Reading a nanobody interface on a DUF2384 domain

The chemical problem at this site is to cover a largely helical surface where oily side chains lie among charged ones. Burying the oily groups is generally favorable, but burying a charge is costly unless a partner replaces the water it loses. The target is a DUF2384 domain-containing protein from a Gemmatimonadota bacterium, possibly just one domain of it. All structures and binding outcomes here come from computation, and none has been measured.

Target sequence: MSKLEAHATDRTIMMLDRLRGIFDSDAEISRALGVDPAQLSPWRRGQEPSDPAWDRLVDLFAVVSKLEGFYSPARTRTWLEGINAHLGDRSPLYLIRHGDTGEVISAIHATKAGAYV

Starting nanobody sequence: QVQLVESGGGLVQVGGSLRLSCVVSGSISSINIMGWYRQAPGKRREMVADIFSDGTTFYAGSVKGRFTISRDNAKKTSYLQMNNVKPEDTGVYYCRLYAFSRYWGQGTQVTVSS

Modelled complex:
């Protein structure tokens, strides 16, 4: 196993394993990321995700981490998937897939501050 | 506007030590990953070390046990402690962060001399 494969595997595995605390399967994670479900097994074996896929993985991981302790895992999944009027009738996952994760983070901050009551 | 300012680069003798710093300034509320990459002449830019906001670290195999990455979230700063440096550590070291976009510093030269 090459040095690059080992490092990509370590970071990617850590993020995927923590996302499995929210999502029930790698297939669910692949749907959340908008990637082919066949891609996750190679990632776990050391294949580096494409740049866009890696960016979405890091974004989803960051959002989930931001909600940790604020929402239960079940509530986190429901929130990520749900249409949200404060996000222009888009889901947080839609925004993450489209590179608009900054809006999702703003919505989390507003929610934690009680702005949406 | 987000800015990354590297410092601490320079000339270091084989077996010596050097500490790099990267200070992040500007309007950025959350930094998921801070890290360091390097590029030697004629080679591809390679990952050296990453540190996540919870303190979890990852290292390239070529530097593991010799380099230590750390971060100070309050100061938005990362540090790369380079110990027992080798000639192959020579290159331009780039600060990197990921905060819903990729951000790169301008780089700082590290030159290992015998």
């Amino acid at each position: 196993m090459s040095k690059l494969e080992a490092h990509a595997t370590d970071r990617t595995i850590m993020m995927l394993d923590r996302l499995r605390g929210i999502f029930d399967s790698d297939a669910e994670i692949s749907r959340a990321l908008g990637v082919d479900p066949a891609q996750l097994s190679p990632w776990r074996r050391g294949q580096e995700p494409s740049d866009p896929a890696w960016d979405r993985l890091v974004d989803l991981f960051a959002v989930v981490s931001k909600l940790e302790g604020f929402y239960s895992p079940a509530r986190t999944r429901t929130w990520l998937e749900g249409i949200n009027a404060h996000l222009g009738d888009r889901s947080p996952l839609y925004l993450i897939r489209h590179g608009d994760t900054g809006e999702v983070i703003s919505a989390i901050h507003a929610t934690k501050a009680g702005a949406y009551v | 506007q987000v800015q990354l300012v590297e410092s601490g680069g320079g000339l270091v003798q084989v077996g010596g030590s050097l500490r790099l710093s990267c200070v992040v300034s500007g309007s950025i509320s959350s930094i998921n990953i801070m890290g360091w990459y390097r590029q030697a002449p004629g080679k591809r830019r390679e990952m050296v070390a990453d540190i996540f906001s919870d303190g979890t670290t990852f290292y390239a195999g070529s530097v593991k046990g010799r380099f230590t990455i750390s971060r100070d979230n309050a100061k938005k700063t990362s540090y790369l402690q380079m110990n027992n440096v080798k000639p192959e550590d020579t290159g331009v070291y780039y600060c990197r962060l990921y905060a819903f976009s990729r951000y790169w510093g301008q780089g700082t030269q590290v030159t290992v001399s015998s």

Numbering runs sequentially along each chain, without an antibody scheme. Replacements are always in the binder, and target residues are identified as such. Each candidate is made from and compared with the parent, the best design so far.

Problem. What is the binding verdict on Phe52 to Asp with Phe58 to Tyr, both in CDR2?

Solution. Very unfavorable: predicted binding is much weaker. In the parent, Phe52 lies against the target's Arg11, Met14, Met15 and Phe61, and Phe58 against its Asp10, Arg11 and Met14. The candidate cannot be placed reliably. A carboxylate among oily groups is plausibly costly, but this pair cannot apportion blame.

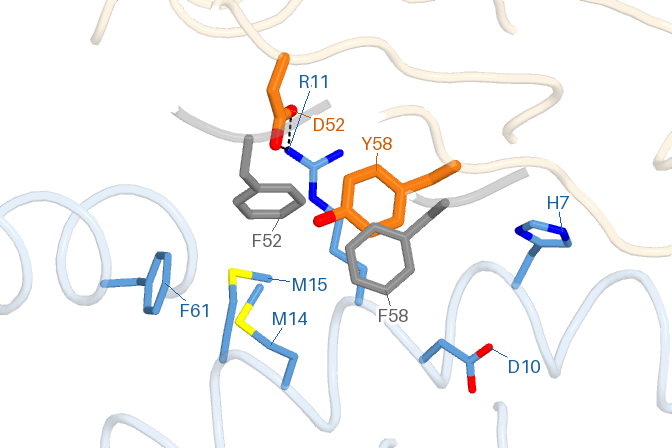
Phe52 to Asp and Phe58 to Tyr near target Arg11, Met14, Met15 and Phe61, with old side chains gray, new ones orange and target residues blue. The close-ups each come from a single predicted structure, whose polar contacts are dashed; only those that persist from model to model count as bonds in the text.

Problem. Could Phe58 to Leu, in CDR2, boost affinity?

Solution. No, predicted binding falls sharply. The ring's contacts with target Asp10, Arg11 and Met14 give way to an uncertain pose. Leucine is also hydrophobic, so oiliness alone seems insufficient.

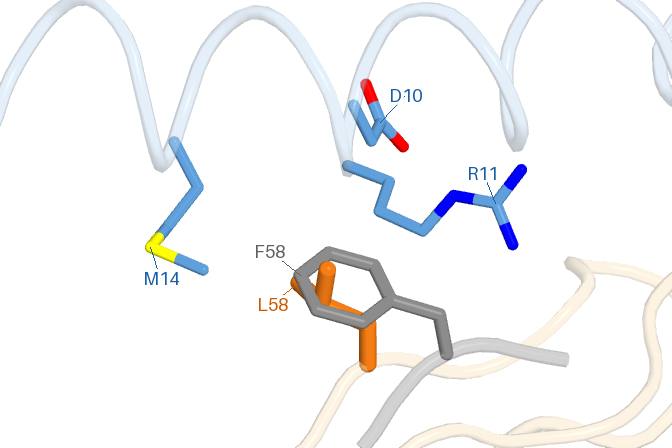
Phe58 to Leu near target Asp10, Arg11 and Met14.

Problem. Does Phe100 to His, in CDR3, bind less or more tightly than the parent?

Solution. Less tightly, by prediction. Phe100 rests on target Thr101 and Ile105, whereas the smaller, more polar histidine yields no dependable complex. Keeping a ring is apparently not enough.

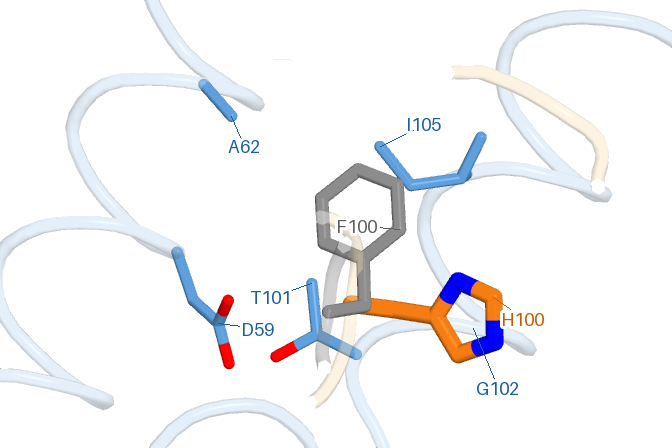
Phe100 to His near target Thr101, Gly102 and Ile105.

Problem. What is the verdict on Phe58 to Ile, in CDR2?

Solution. Very unfavorable: much weaker binding is predicted. No trustworthy pose remains. Like leucine, branched isoleucine probably cannot reproduce the flat face that phenylalanine lays over target Asp10, Arg11 and Met14.

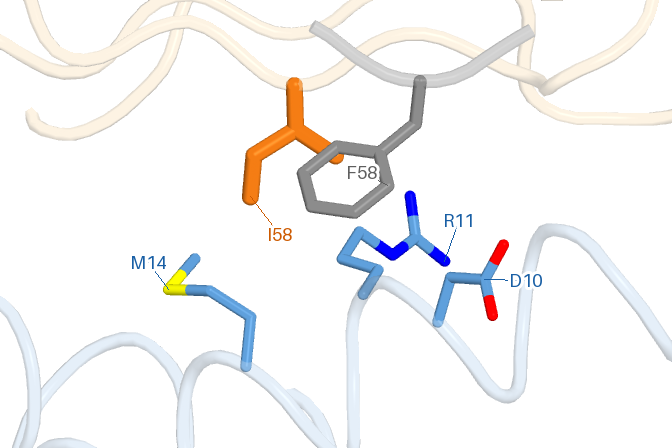
Phe58 to Ile near target Asp10, Arg11 and Met14.

Problem. Could Arg102 to Trp, in CDR3, strengthen binding?

Solution. No, it reduces predicted binding. Arginine forms salt bridges with target Asp51 and Asp55; tryptophan instead leans on target Trp54 and hydrogen-bonds to Asp55. Elsewhere, Ile33 leaves target Trp54, Gly61 loses its backbone hydrogen bond to target His7, and Tyr98 loses its bond to the target Asp55 backbone. The bulky indole may disturb more than it adds.

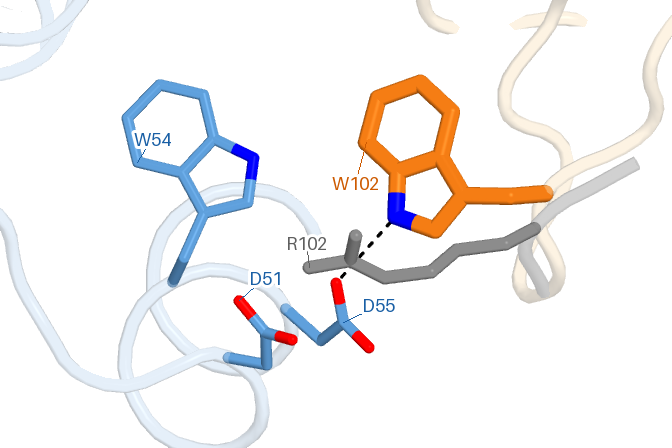
Arg102 to Trp near target Asp51, Trp54 and Asp55.

Problem. Does Phe58 to His in CDR2, with Tyr98 to Arg in CDR3, bind less or more tightly?

Solution. Far less tightly, in the prediction. Besides altering the Phe58 patch, this removes a tyrosine that covers target Trp54, Asp55, Val58 and Asp59 and hydrogen-bonds to both aspartates. Arginine might seem suited to those acids, but no credible pose emerges, and either replacement could be responsible.

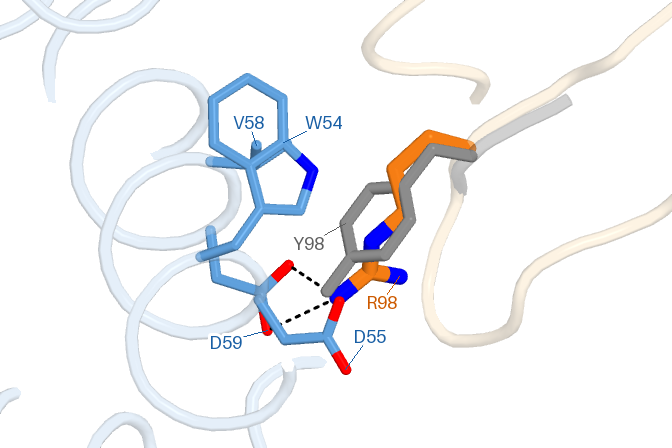
Tyr98 to Arg near target Trp54, Asp55, Val58 and Asp59.

Problem. What is the verdict on Ile33 to Phe in CDR1, with Arg96 to Phe in CDR3?

Solution. Unfavorable: predicted binding weakens. Ile33 touches target Trp54 and Val58, but Phe33 only grazes target Arg11. Arg96 meets target Trp54 while sitting near the like-charged Arg11, and Phe96 makes no lasting contact. Lost packing probably outweighs any relief from repulsion.

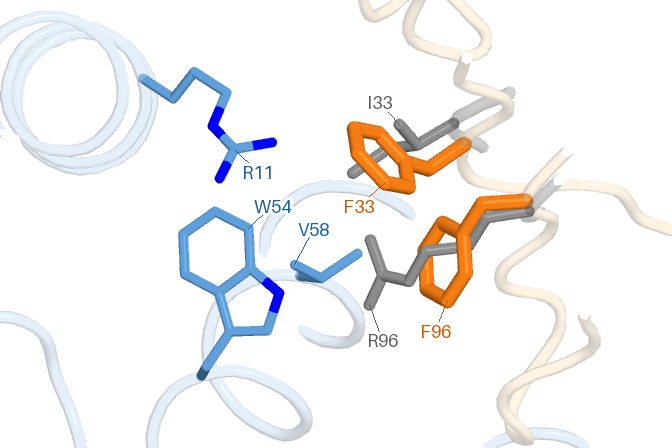
Ile33 to Phe and Arg96 to Phe near target Arg11, Trp54 and Val58.

Problem. Could Asp50 to Pro in CDR2, with Tyr98 to Leu in CDR3, boost affinity?

Solution. No, predicted binding drops steeply. The pose becomes unreliable. Proline cannot make Asp50's salt bridge with target Arg11 and may strain the strand, while leucine cannot make Tyr98's hydrogen bonds to target Asp55 and Asp59.

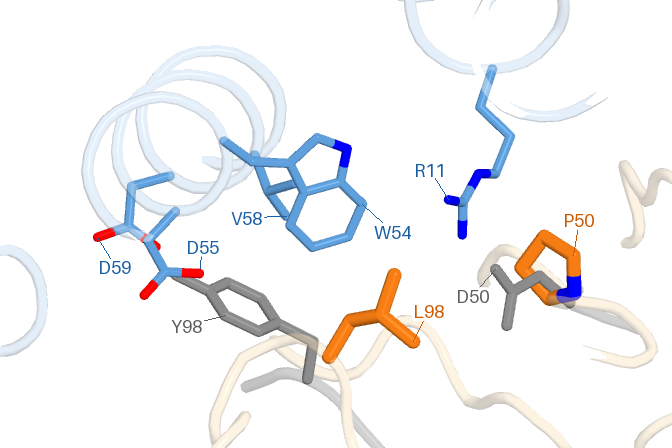
Asp50 to Pro and Tyr98 to Leu, laid onto the parent's pose, near target Arg11, Trp54, Asp55, Val58 and Asp59.

Problem. Does Phe58 to Tyr alone, in CDR2, bind less or more tightly?

Solution. Less tightly, according to the model. The ring still meets target Asp10, Arg11 and Met14, but the binder's Met47, Tyr59 and Gly61 all lose contact with target His7. The added hydroxyl may displace that loop. The decline is milder than when Asp52 accompanies it, suggesting that losing Phe52 carries its own cost.

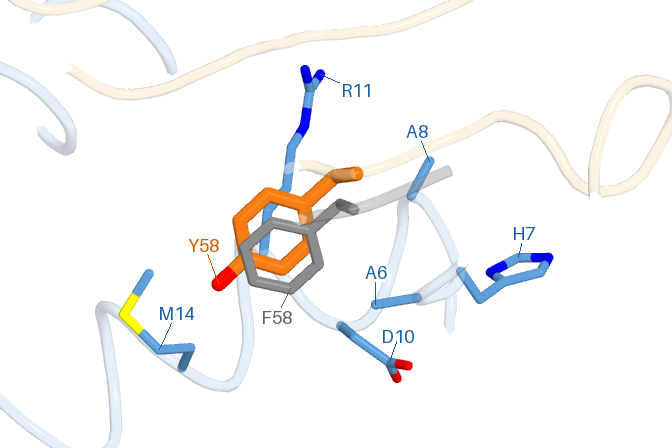
Phe58 to Tyr near target His7, Asp10, Arg11 and Met14.

Problem. What is the verdict on Tyr98 to Leu alone, in CDR3?

Solution. Unfavorable: weaker binding is predicted. Tyrosine's contacts from target Trp54 to Asp59 give way to an unresolved pose, suggesting that its ring, hydroxyl or both matter. The steeper fall with Pro50 implies additional harm from that replacement.

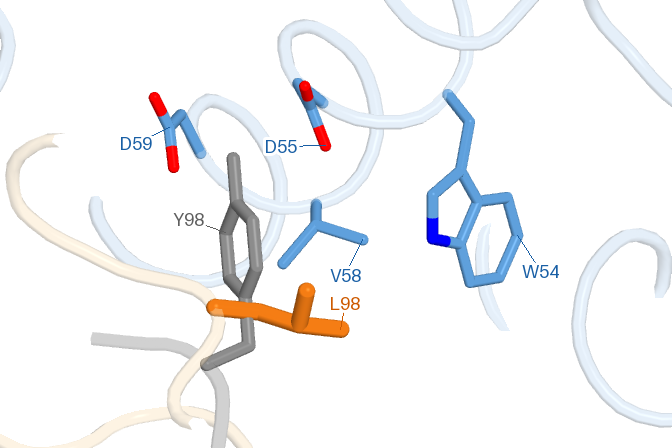
Tyr98 to Leu near target Trp54, Asp55, Val58 and Asp59.

Problem. Could Tyr59 to His, in CDR2, strengthen binding?

Solution. No, predicted binding stays about level. Tyr59's backbone hydrogen bond to target His7 fades to a glancing contact, and Gly61's bond to His7 disappears too. These bonds seem dispensable, and the starting design remains the parent.

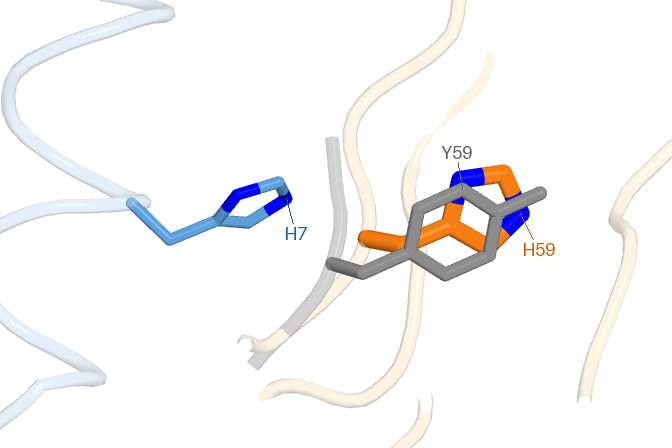
Tyr59 to His near target His7.

Problem. Does Phe100 to Leu, in CDR3, bind less or more tightly?

Solution. Far less tightly, by prediction. The contacts with target Thr101 and Ile105 give way to no convincing arrangement. Leucine fares worse than polar histidine, so hydrophobicity alone does not appear to govern this position.

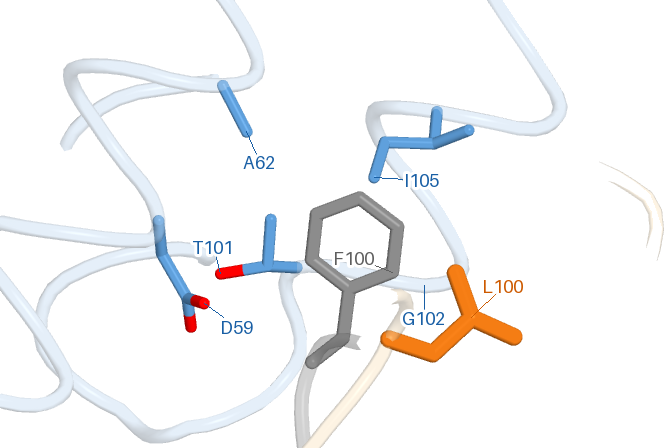
Phe100 to Leu near target Thr101, Gly102 and Ile105.

Problem. What is the verdict on Thr57 to Ala, in CDR2?

Solution. Favorable: predicted binding is stronger, and this candidate becomes the parent. Neither side chain makes sustained contact with the target. Asn32 leaves target Ala62, and Tyr59 loses its backbone bond to target His7. The contacts do not explain the gain.

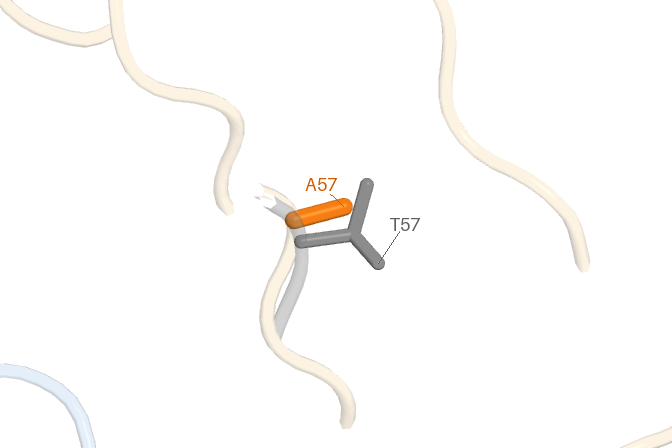
Thr57 to Ala, with no target residue close enough to draw.

Problem. Could Tyr59 to Asp in CDR2, with Tyr98 to Lys in CDR3, boost affinity?

Solution. No, it lowers predicted binding. Position 59 only brushes target His7 either way. Lys98 touches target Trp54, Asp55 and Val58 and forms a salt bridge with its Asp59, but tyrosine's hydrogen bonds are gone. Phe100 also gains target Gly102. The ion pair may not compensate for the tyrosine, though the binder's new aspartate could share the blame.

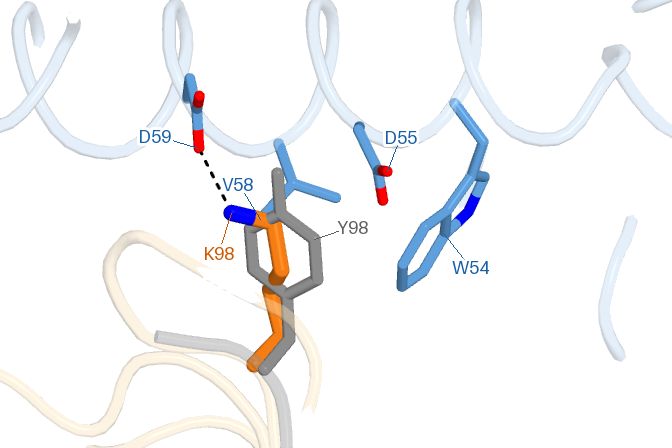
Tyr98 to Lys near target Trp54, Asp55, Val58 and Asp59.

Problem. Does Phe58 to Trp, in CDR2, bind less or more tightly?

Solution. Far less tightly, in the model. No secure pose survives. With aliphatic side chains and larger rings both losing, the patch at target Asp10, Arg11 and Met14 appears to select phenylalanine's particular size and shape.

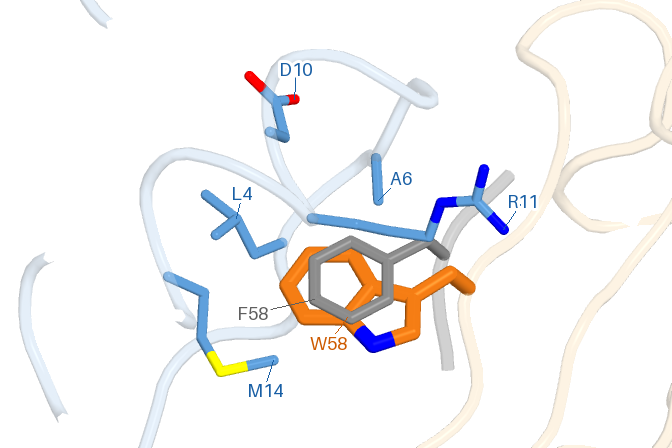
Phe58 to Trp near target Ala6, Asp10, Arg11 and Met14.

Problem. What is the verdict on Asn32 to Thr, in CDR1?

Solution. Favorable: stronger binding is predicted, and Thr32 joins Ala57 in the parent. Both side chains touch target Val58, and Phe100 gains contact with target Gly102. Threonine's methyl group may suit the valine better than an amide does.

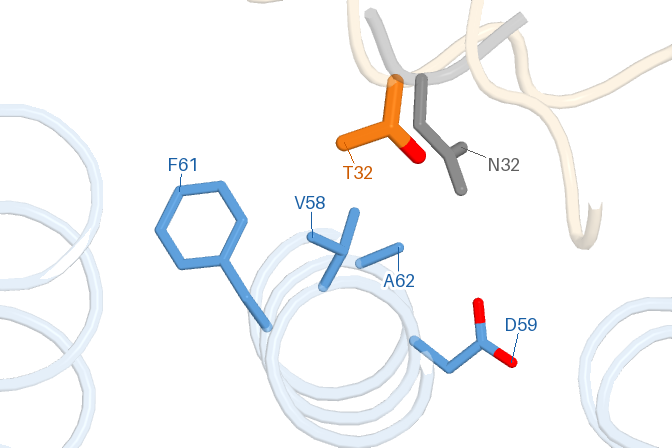
Asn32 to Thr near target Val58, Phe61 and Ala62.

Problem. Could Phe100 to Glu, in CDR3, strengthen binding?

Solution. No, predicted binding declines. Phenylalanine covers target Thr101, Gly102 and Ile105; glutamate keeps only Ile105, and the pose shifts. Ser30 gains a hydrogen bond to target Lys66, Thr32 moves from target Val58 to Ala62, Met47 reaches target Ala8, and Arg96 escapes target Arg11. Tyr98, however, stops resting on target Asp55. The gains apparently fail to cover the lost packing.

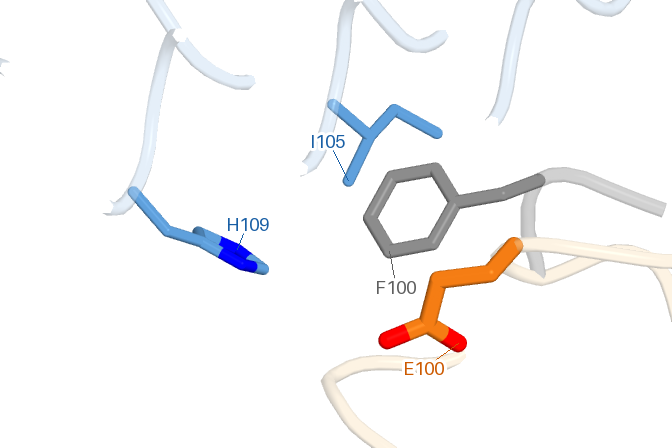
Phe100 to Glu near target Ile105 and His109, with the parent laid onto the new pose.

Problem. Does Phe100 to Val, in CDR3, bind less or more tightly?

Solution. Far less tightly, by prediction. Valine retains target Thr101 but loses Gly102 and Ile105, although Thr32 gains target Ala62. As with leucine, a branched aliphatic shape seems poorly matched here.

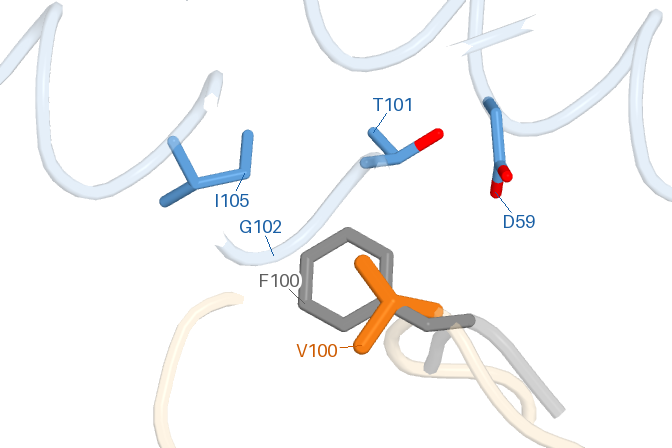
Phe100 to Val near target Thr101, Gly102 and Ile105.

Problem. What is the verdict on Phe100 to Glu with Arg102 to His, both in CDR3?

Solution. Favorable: predicted binding is stronger, and both replacements are kept. Glu100 gives up target Thr101, retains Ile105 and forms a backbone-to-backbone hydrogen bond with target Gly102. His102 trades arginine's salt bridges with target Asp51 and Asp55 for contact with Asp55 and a hydrogen bond to Asp59. The changes at Ser30, Thr32, Met47 and Arg96 seen with Glu100 alone recur, and Asp50 loses its packing against target Arg11 but keeps the salt bridge. Because Glu100 alone loses, His102 makes the difference in this setting, perhaps by letting the loop settle against the target. His102 alone is untested.

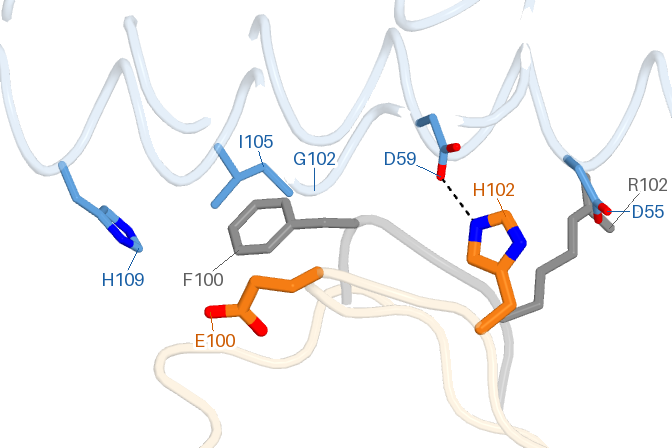
Phe100 to Glu and Arg102 to His near target Asp55, Asp59, Gly102 and Ile105, with the parent laid onto the new pose.

The best design overall carries Asn32 to Thr, Thr57 to Ala, Phe100 to Glu and Arg102 to His. It is predicted to bind far better than the starting nanobody, with a confidently modelled interface.

Final sequence: QVQLVESGGGLVQVGGSLRLSCVVSGSISSITIMGWYRQAPGKRREMVADIFSDGTAFYAGSVKGRFTISRDNAKKTSYLQMNNVKPEDTGVYYCRLYAESHYWGQGTQVTVSS

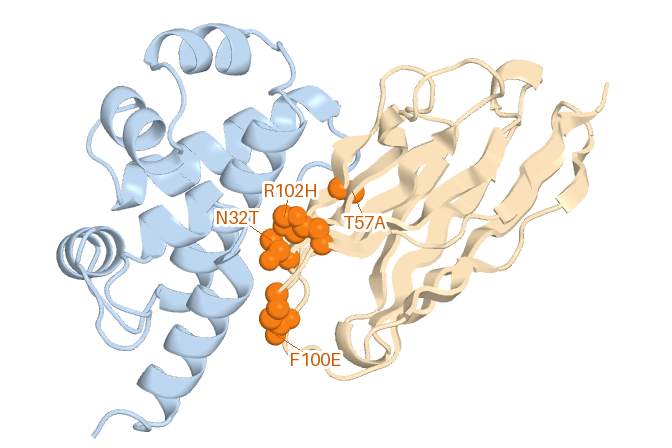
The whole final complex, with the target pale blue, the binder pale orange and side chains that differ from the start as orange spheres.

For this target, the predictions favor phenylalanines at binder positions 52 and 58, covering the target's Arg11 and Met14 and their neighbors, with Asp50 supplying a countercharge to Arg11. The evidence is firmest at 58, where aliphatic side chains and larger rings all lose; positions 50 and 52 are tested only in pairs. Position 98 favors tyrosine, which combines packing with hydrogen bonding along the target's Trp54 to Val58 stretch.

Around that core, the predictions favor compact Thr32 near target Phe61 and Ala62, and alanine at 57, while position 59 tolerates histidine. Ile33 and Arg96, which ends up paired with target Asp55, fare better than a pair of phenylalanines. Positions 100 and 102 are best chosen together: glutamate with histidine leads, followed by phenylalanine with arginine. The predictions advise against leucine, valine or histidine at 100, tryptophan at 102, and giving up the aromatic side chains at 52, 58 and 98.